Researcher: The site on bacterial small ribosomal subunit protein bS16 mixes charged side chains with nonpolar patches across helices and strands. How does an antibody Fv cover the greasy parts while satisfying the polar groups beside them?

The target sequence is: MVVIRLARGGAKKRPFFNIVAADSRNRRDGRFIERVGYYNPVASGAEKGLVVNTERLAYWEQNGAQLSPTVARLVKQAAKAAA

The starting design is: VH: EVQLVESGGGLVQPGGSLRLSCAASGFIIRYYTMNWVRQAPGKGLEWVGEILNIYKGGTTHYAESVKGRFTISRDDSKNSLYLQMNSLKTEDTAVYYCARILRLEFPSERPKDLSDPWGQGTTVTVSS VL: DIVMTQTPLSLSVTPGQPASISCKSSQSLQNLFGINHLNWVLQKPGQSPQRLIYEASYRDSGVPDRFSGSGSGTDFTLKISRVEAEDVGVYYCMQFLRPPTFGQGTKLEIK

This is the structural model for those sequences.
Amino acid sequence: MVVIRLARGGAKKRPFFNIVAADSRNRRDGRFIERVGYYNPVASGAEKGLVVNTERLAYWEQNGAQLSPTVARLVKQAAKAAA
Amino acid sequence: EVQLVESGGGLVQPGGSLRLSCAASGFIIRYYTMNWVRQAPGKGLEWVGEILNIYKGGTTHYAESVKGRFTISRDDSKNSLYLQMNSLKTEDTAVYYCARILRLEFPSERPKDLSDPWGQGTTVTVSS
Amino acid sequence: DIVMTQTPLSLSVTPGQPASISCKSSQSLQNLFGINHLNWVLQKPGQSPQRLIYEASYRDSGVPDRFSGSGSGTDFTLKISRVEAEDVGVYYCMQFLRPPTFGQGTKLEIK
Repeated sequence: MVVIRLARGGAKKRPFFNIVAADSRNRRDGRFIERVGYYNPVASGAEKGLVVNTERLAYWEQNGAQLSPTVARLVKQAAKAAA
Repeated sequence: EVQLVESGGGLVQPGGSLRLSCAASGFIIRYYTMNWVRQAPGKGLEWVGEILNIYKGGTTHYAESVKGRFTISRDDSKNSLYLQMNSLKTEDTAVYYCARILRLEFPSERPKDLSDPWGQGTTVTVSS
Repeated sequence: DIVMTQTPLSLSVTPGQPASISCKSSQSLQNLFGINHLNWVLQKPGQSPQRLIYEASYRDSGVPDRFSGSGSGTDFTLKISRVEAEDVGVYYCMQFLRPPTFGQGTKLEIK
């Protein structure tokens, strides 16, 4: 089963997360299929805090992938802000 | 497999109204930004408007030539896109297409396997 | 709005010969991540438009390798190395960095 989840990335002292499509049977920090975005909780200035290729997210969700609770919250918050 | 089918075109007088429909199959329409594009007889393609996907809040945008007269909507229960056209003018005469036009915001590590389907078009003629 | 200007507006080409179409935008089509938000679209006679080239340089599935796209920023080119009869139609460049806009189209005909 494919899940859309956060995976750690970025600099050692600065939290940064890739948003990835991965096989749920893989270890959390193991191989993934596709990076569909990122989440930077400490973004400042011109930095974007959340970027998602929404068409890639749509592709996975339509094909049965489940969003992790954290990804679902981030996407829902972004959608409300844009509306 | 993925398909778009427009309907609702016809002959209408200037100042009249018409509603176009676009039925989607093979994908769930609310997850994708959808577009209306028109082509006047013997002319090129002209973007009419869009409705953004649910991840971007479903916001609509319109070409200046139709702003205030045309309204795009979506009915998730029927997996359909609509174009409500009011105060029609003779220059609105065209074939109207619905289209899914994909864009990526940053480089993908995966091949692009999603298509950009266009419907067959429906003809609107605005004439006295 | 981003204005897209195509040249030439019409081409008449002997089969087997090359063709080249230019597309210029009124502002850069690169986003923050370096993606050129430009597609090439072909409308064959009596058909709906279809995507040929996405993101300036990538061929869509099933598009022959005689088609190539190049360029970046504001200047883009579509080349056909050897024109064939099935290549007739109208070619549009289209930007999607903002709400989409199209070039005027380039009509390709066979001599």

Modeller: The structures and binding outcomes here are all computed, with no experiment behind them. HC and LC mark the binder's heavy and light chains, and numbering is sequential along each chain, not by an antibody scheme.

Researcher: HC Tyr55 lies against target Thr54, Leu57, Ala58 and Val75 and hydrogen-bonds to Glu61. HC Leu104 meets target Asn53 and Arg56, while HC Glu109 has no stable partner. Are HC Tyr55→Ser, Leu104→Glu and Glu109→Asp tolerated together?

Modeller: No, predicted affinity falls sharply, and the mutant has no reliable placement. Stripping away the ring and the leucine probably costs nonpolar contact, though no single mutation can be blamed.

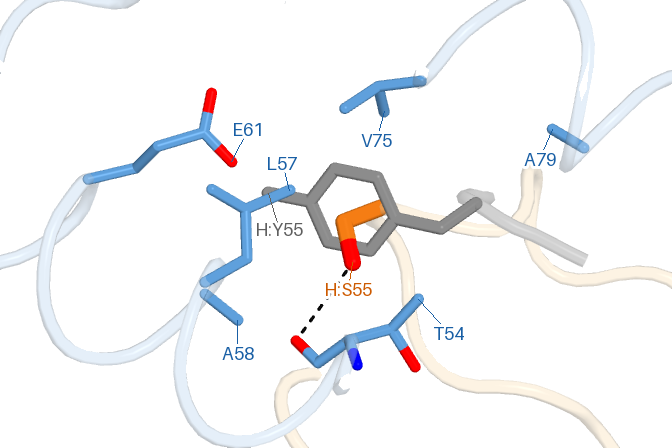
HC Tyr55→Ser, with the old side chain gray, the new one orange and target residues, including Thr54, Leu57 and Glu61, blue. Each close-up shows one of several predicted models, with close polar atoms joined by dashes; the text follows the consensus of the predictions, so the two can differ.

Researcher: HC Glu105 makes a backbone hydrogen bond to target Asn53. Tell me whether HC Glu105→Trp improves predicted affinity.

Modeller: No, it drops steeply, and no dependable complex emerges. Tryptophan has the same backbone groups, so its bulk or the lost charge may unsettle the loop that presents them.

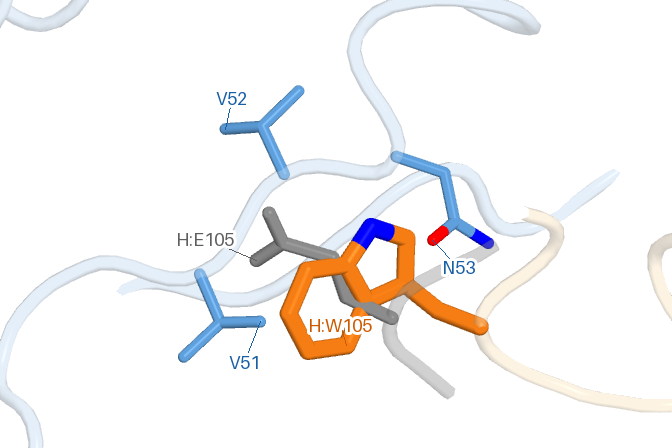
HC Glu105→Trp, laid onto the earlier design's pose, near target Val51, Val52 and Asn53.

Researcher: HC Tyr32 rests on target Ala58 and Gln62. How would predicted binding shift with HC Tyr32→Met?

Modeller: It would probably not shift. Methionine settles against target Glu55 instead, apparently an even trade, and the starting design remains the running best.

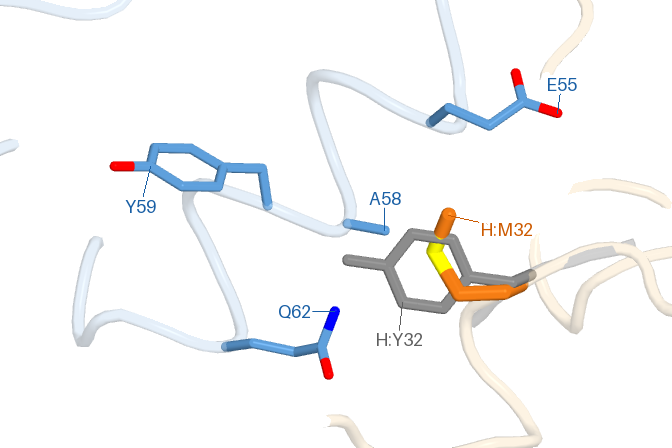
HC Tyr32→Met beside target Glu55, Ala58, Tyr59 and Gln62.

Researcher: HC Arg110 only grazes target Ile33, Glu34 and Arg56. Does HC Arg110→Tyr strengthen or weaken the modelled complex?

Modeller: It does neither. Tyrosine leans on target Glu34, but HC Asp113 stops packing against target Tyr59, which may cancel the gain.

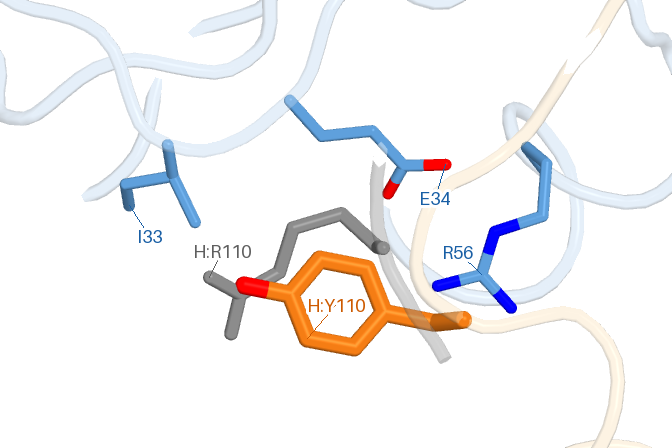
HC Arg110→Tyr with target Ile33, Glu34 and Arg56.

Researcher: HC Phe27 brushes target Gln62, HC Tyr32 contacts Ala58 and Gln62, and HC Leu114 sits against Glu55 and Tyr59. Is a mutant with HC Phe27→Tyr, Tyr32→Phe and Leu114→Phe worth pursuing?

Modeller: No, it is predicted to bind far worse. Without a trustworthy pose, contacts cannot explain why, but mutations that look conservative can be costly in combination.

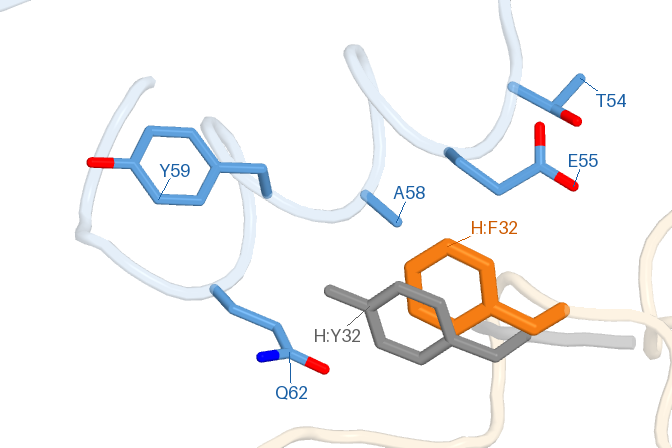
HC Tyr32→Phe, superimposed on the earlier design's pose, near target Glu55, Ala58 and Gln62.

Researcher: HC Tyr31 touches target Ala58 and Gln62, and HC Leu102 touches Glu55. HC Asp113 forms a salt bridge with target Arg56 and both packs against and hydrogen-bonds to Tyr59. With HC Tyr31→Arg, Leu102→His and Asp113→Trp, would predicted binding get stronger?

Modeller: No, it would weaken greatly, leaving the binder's position uncertain. Tryptophan in place of a small acid might crowd the target helix, but the other mutations could matter as much.

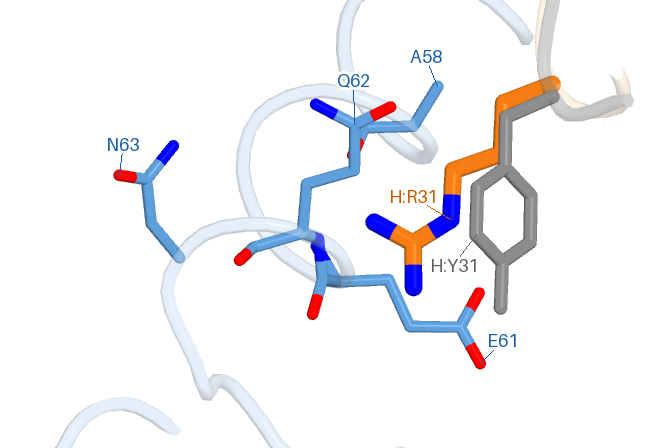
HC Tyr31→Arg, overlaid on the earlier design's pose, near target Ala58, Glu61 and Gln62.

Researcher: HC Gly57 just reaches target Ala79, Ala82 and Ala83. Is HC Gly57→Met tolerated?

Modeller: No, predicted affinity declines. Methionine only skims target Ala79 and Ala83, while target Asn53 loses its packing with HC Leu104 and its backbone hydrogen bond with HC Glu105. A side chain here may shift how the whole binder sits.

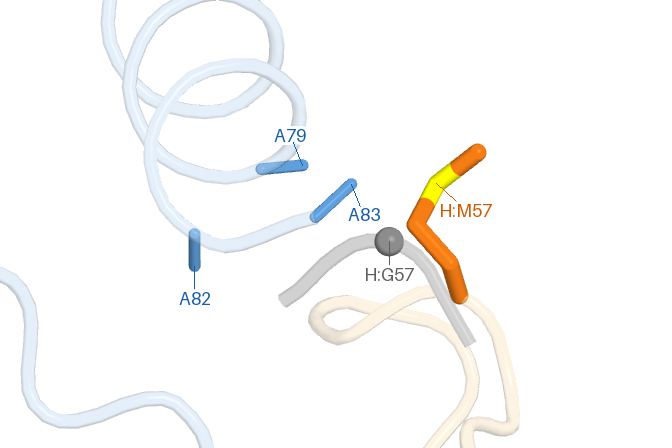
HC Gly57→Met near target Ala79, Ala82 and Ala83.

Researcher: Still in the starting design, HC Tyr31 lies on target Ala58 and Gln62. Does HC Tyr31→Leu improve predicted affinity?

Modeller: Yes, it improves, and this mutant becomes the running best. Leucine keeps those contacts and adds target Glu61. Its branched side chain probably fits this helix face more closely than the ring does.

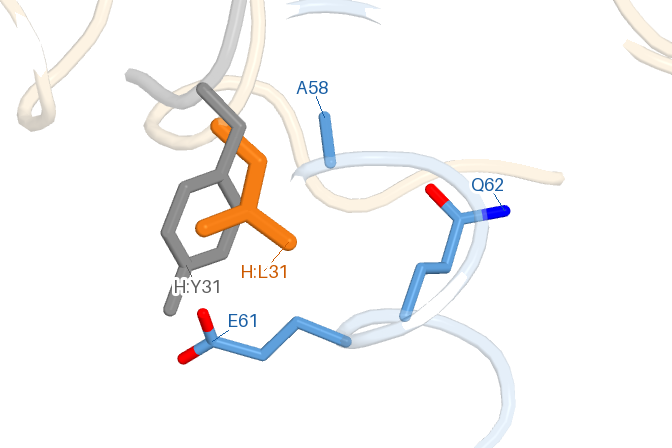
HC Tyr31→Leu beside target Ala58, Glu61 and Gln62.

Researcher: HC Leu31 now covers that patch, HC Gly57 grazes target Ala79, and HC Arg103 makes a backbone hydrogen bond to target Glu55. How would predicted binding shift with HC Leu31→His, Gly57→Ala and Arg103→Thr?

Modeller: It would likely weaken a great deal. Histidine retains only target Ala58, threonine hardly reaches Glu55, and HC Lys56 leaves target Thr54. Alanine does meet target Ala83, but the scattered losses seem to outweigh that.

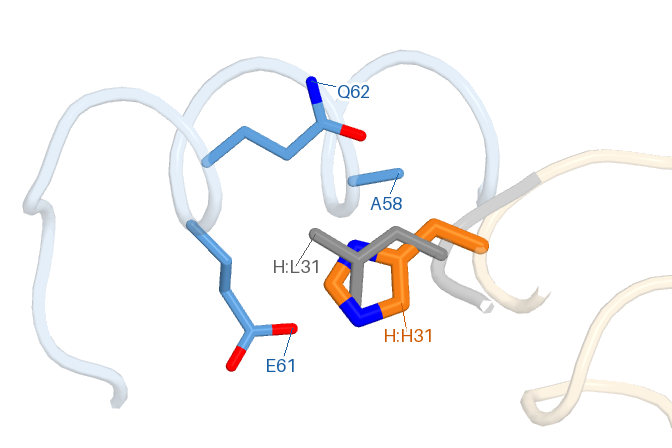
HC Leu31→His beside target Ala58, Glu61 and Gln62.

Researcher: HC Leu102 contacts target Glu55. HC Ser108 hydrogen-bonds to target Glu34 and rests on Arg56, while HC Asp113 pairs with that arginine and touches Tyr59. Do HC Leu102→Asn, Ser108→Arg and Asp113→Thr strengthen or weaken the modelled complex?

Modeller: Neither, so the running best stands. Around target Glu55, asparagine keeps the packing, threonine adds a hydrogen bond, arginine makes glancing contact, and HC Arg103 loses its bond. HC Glu109 now lies against target Arg35 and hydrogen-bonds to its backbone. These new contacts may offset the lost salt bridge.

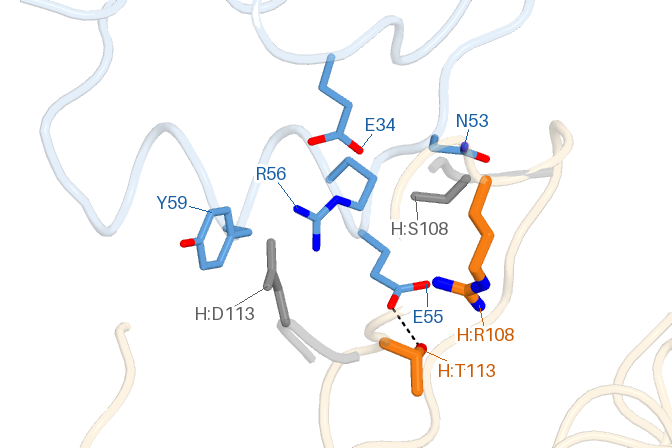
HC Ser108→Arg and Asp113→Thr with target Glu34, Glu55, Arg56 and Tyr59.

Researcher: In this running best, HC Arg110 still only brushes target Ile33, Glu34 and Arg56. Is HC Arg110→Tyr worth pursuing here?

Modeller: Not for binding, which is predicted to be unchanged. The ring nestles against target Ile33, Glu34, Tyr59 and Trp60, but HC Leu114 comes off target Glu55. One part of the loop seems to gain at another's expense.

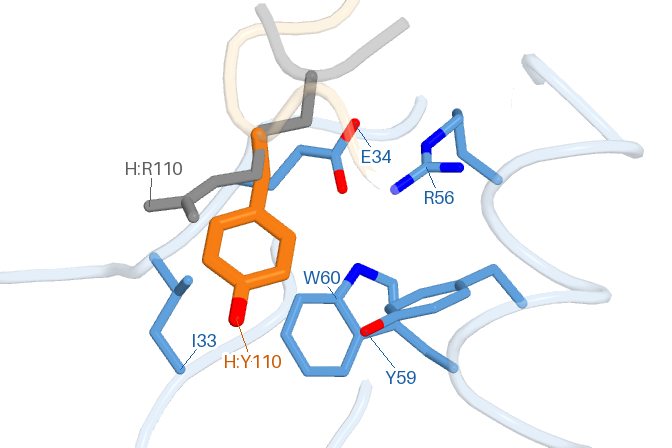
HC Arg110→Tyr among target Ile33, Glu34, Tyr59 and Trp60.

Researcher: HC Arg103 bonds to target Glu55 through its backbone. If the binder carried HC Arg103→Glu, would predicted binding get stronger?

Modeller: No, it would stay about the same. The bond survives, although like charges now sit close together and HC Tyr32 loses its packing on target Gln62. Tolerance of a charge reversal suggests that the backbone matters more here than the side chain.

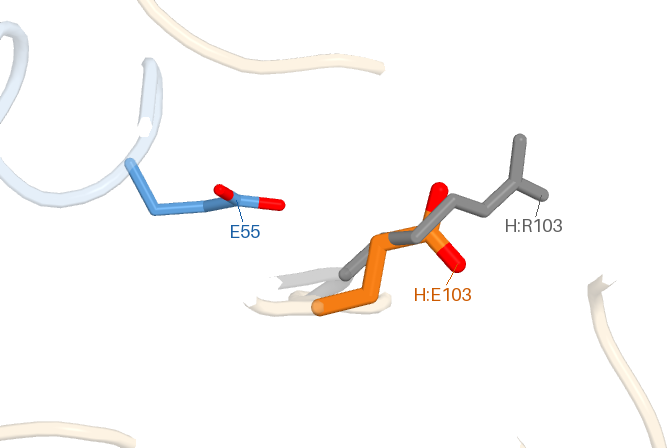
HC Arg103→Glu next to target Glu55.

Researcher: HC Leu102 and Arg103 both engage target Glu55, and HC Asp113 engages target Arg56 and Tyr59. Are HC Leu102→Ile, Arg103→Lys and Asp113→Glu tolerated?

Modeller: Yes, with predicted affinity unchanged, so they are not carried forward. Isoleucine stays on target Glu55, lysine scarcely meets it, and glutamate finds no lasting partner. The salt bridge again appears dispensable.

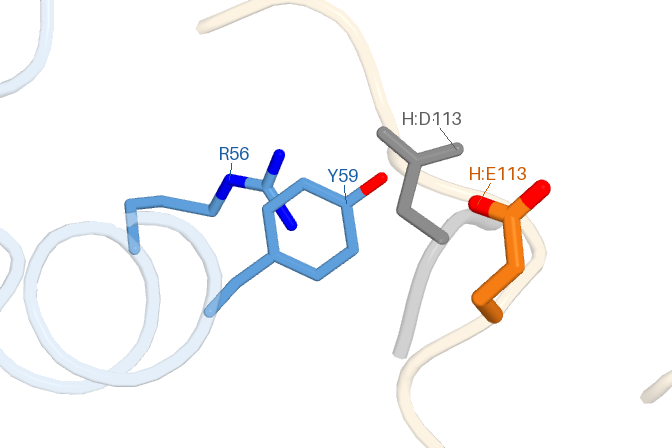
HC Asp113→Glu near target Arg56 and Tyr59.

Researcher: HC Leu31 covers target Ala58, Glu61 and Gln62. HC Tyr32 touches target Ala58 and Gln62, hydrogen-bonding to the latter, and HC Leu102 meets Glu55. Tell me whether HC Leu31→Ile, Tyr32→Phe and Leu102→Asn improve predicted affinity.

Modeller: No, it drops. Isoleucine misses target Glu61, and phenylalanine keeps its packing but lacks the hydrogen bond. Asparagine still touches target Glu55 and also appears in a neutral mutant, so suspicion falls on the other two mutations without separating them.

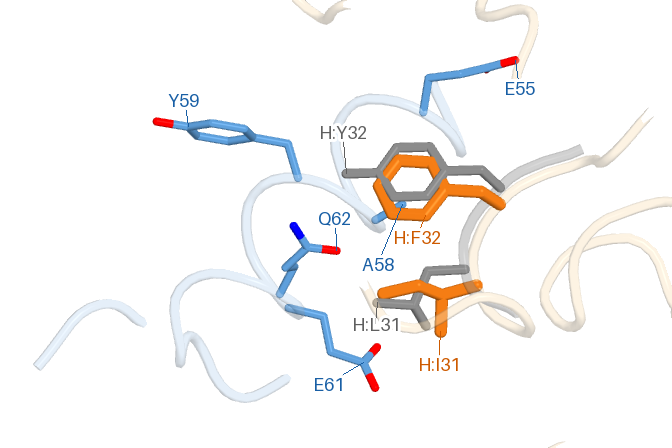
HC Tyr32→Phe and Leu31→Ile beside target Ala58, Glu61 and Gln62.

Researcher: HC Asn53 hydrogen-bonds to target Thr54, HC Arg103 has its backbone bond to Glu55, and LC Phe33 lies on target Tyr38 and Val51. How would predicted binding shift with HC Asn53→Ser, HC Arg103→Lys and LC Phe33→His?

Modeller: It would probably strengthen, and this mutant becomes the running best. Histidine preserves the ring's packing and adds a hydrogen bond to target Tyr38. Serine only grazes target Thr54, lysine keeps the backbone bond, and HC Tyr32 gains contact with target Glu55. A polar ring plausibly suits a patch of tyrosine and valine, but its contribution is not isolated.

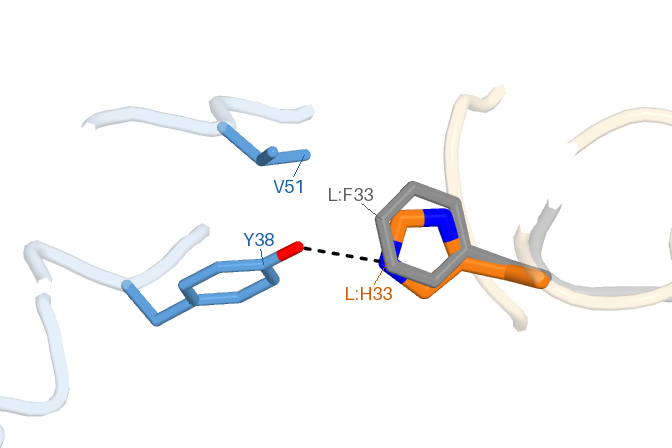
LC Phe33→His with target Tyr38 and Val51.

Researcher: HC Arg110 now rests against target Glu34 and Trp60. Does HC Arg110→Tyr strengthen or weaken this modelled complex?

Modeller: It does neither. Tyrosine keeps those contacts and adds a backbone hydrogen bond to target Arg56, while HC Asp113 loses its salt bridge to that residue. It looks like another even exchange, and arginine stays.

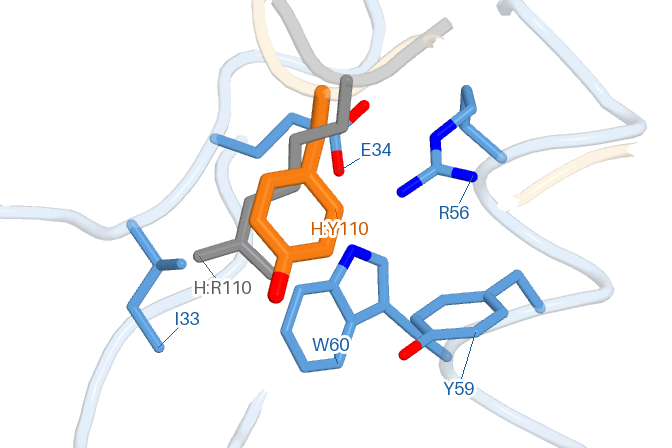
HC Arg110→Tyr near target Glu34, Arg56 and Trp60.

Researcher: Which design is best overall?

Modeller: The one carrying HC Tyr31→Leu, HC Asn53→Ser, HC Arg103→Lys and LC Phe33→His. It is predicted to bind far better than the start, with a confidently modelled interface.

Its sequence is: VH: EVQLVESGGGLVQPGGSLRLSCAASGFIIRLYTMNWVRQAPGKGLEWVGEILSIYKGGTTHYAESVKGRFTISRDDSKNSLYLQMNSLKTEDTAVYYCARILKLEFPSERPKDLSDPWGQGTTVTVSS VL: DIVMTQTPLSLSVTPGQPASISCKSSQSLQNLHGINHLNWVLQKPGQSPQRLIYEASYRDSGVPDRFSGSGSGTDFTLKISRVEAEDVGVYYCMQFLRPPTFGQGTKLEIK

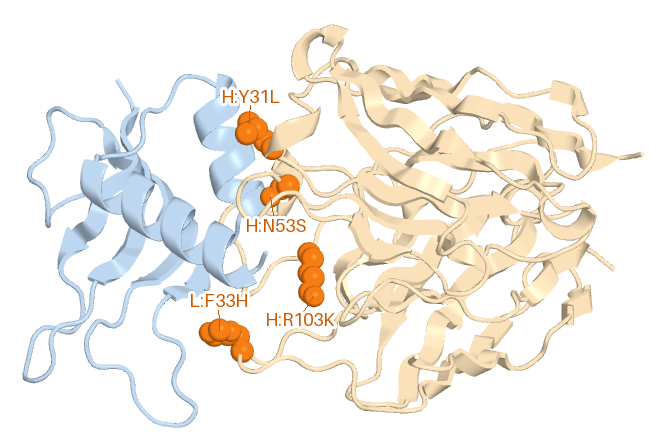
The whole final complex, with the target pale blue, the binder pale orange and side chains that differ from the start as orange spheres.

Researcher: What does this target want from a binder?

Modeller: Along the target helix from Thr54 to Gln62, the predictions favor nonpolar packing edged with hydrogen bonds. That means leucine at HC 31, the only mutation to help on its own, supported by HC Ile28, Tyr32, Tyr55 and Leu114, with methionine also acceptable at HC 32.

On the strands, they favor keeping HC Phe106 across target Arg35, Val36, Gly37 and Val51, with the backbone of HC 105 and 106 bonded to target Asn53. At LC 33, a ring that can hydrogen-bond to target Tyr38 seems suitable. HC 102, 103, 108, 110 and 113 accept some substitutions, though added contacts there tend to come with losses nearby.

The predictions argue against tryptophan at HC 105 and methionine at HC 57. Less certainly, since the evidence comes from combinations, they also disfavor shrinking HC Tyr55, putting an acid at HC 104 or removing the hydroxyl of HC Tyr32.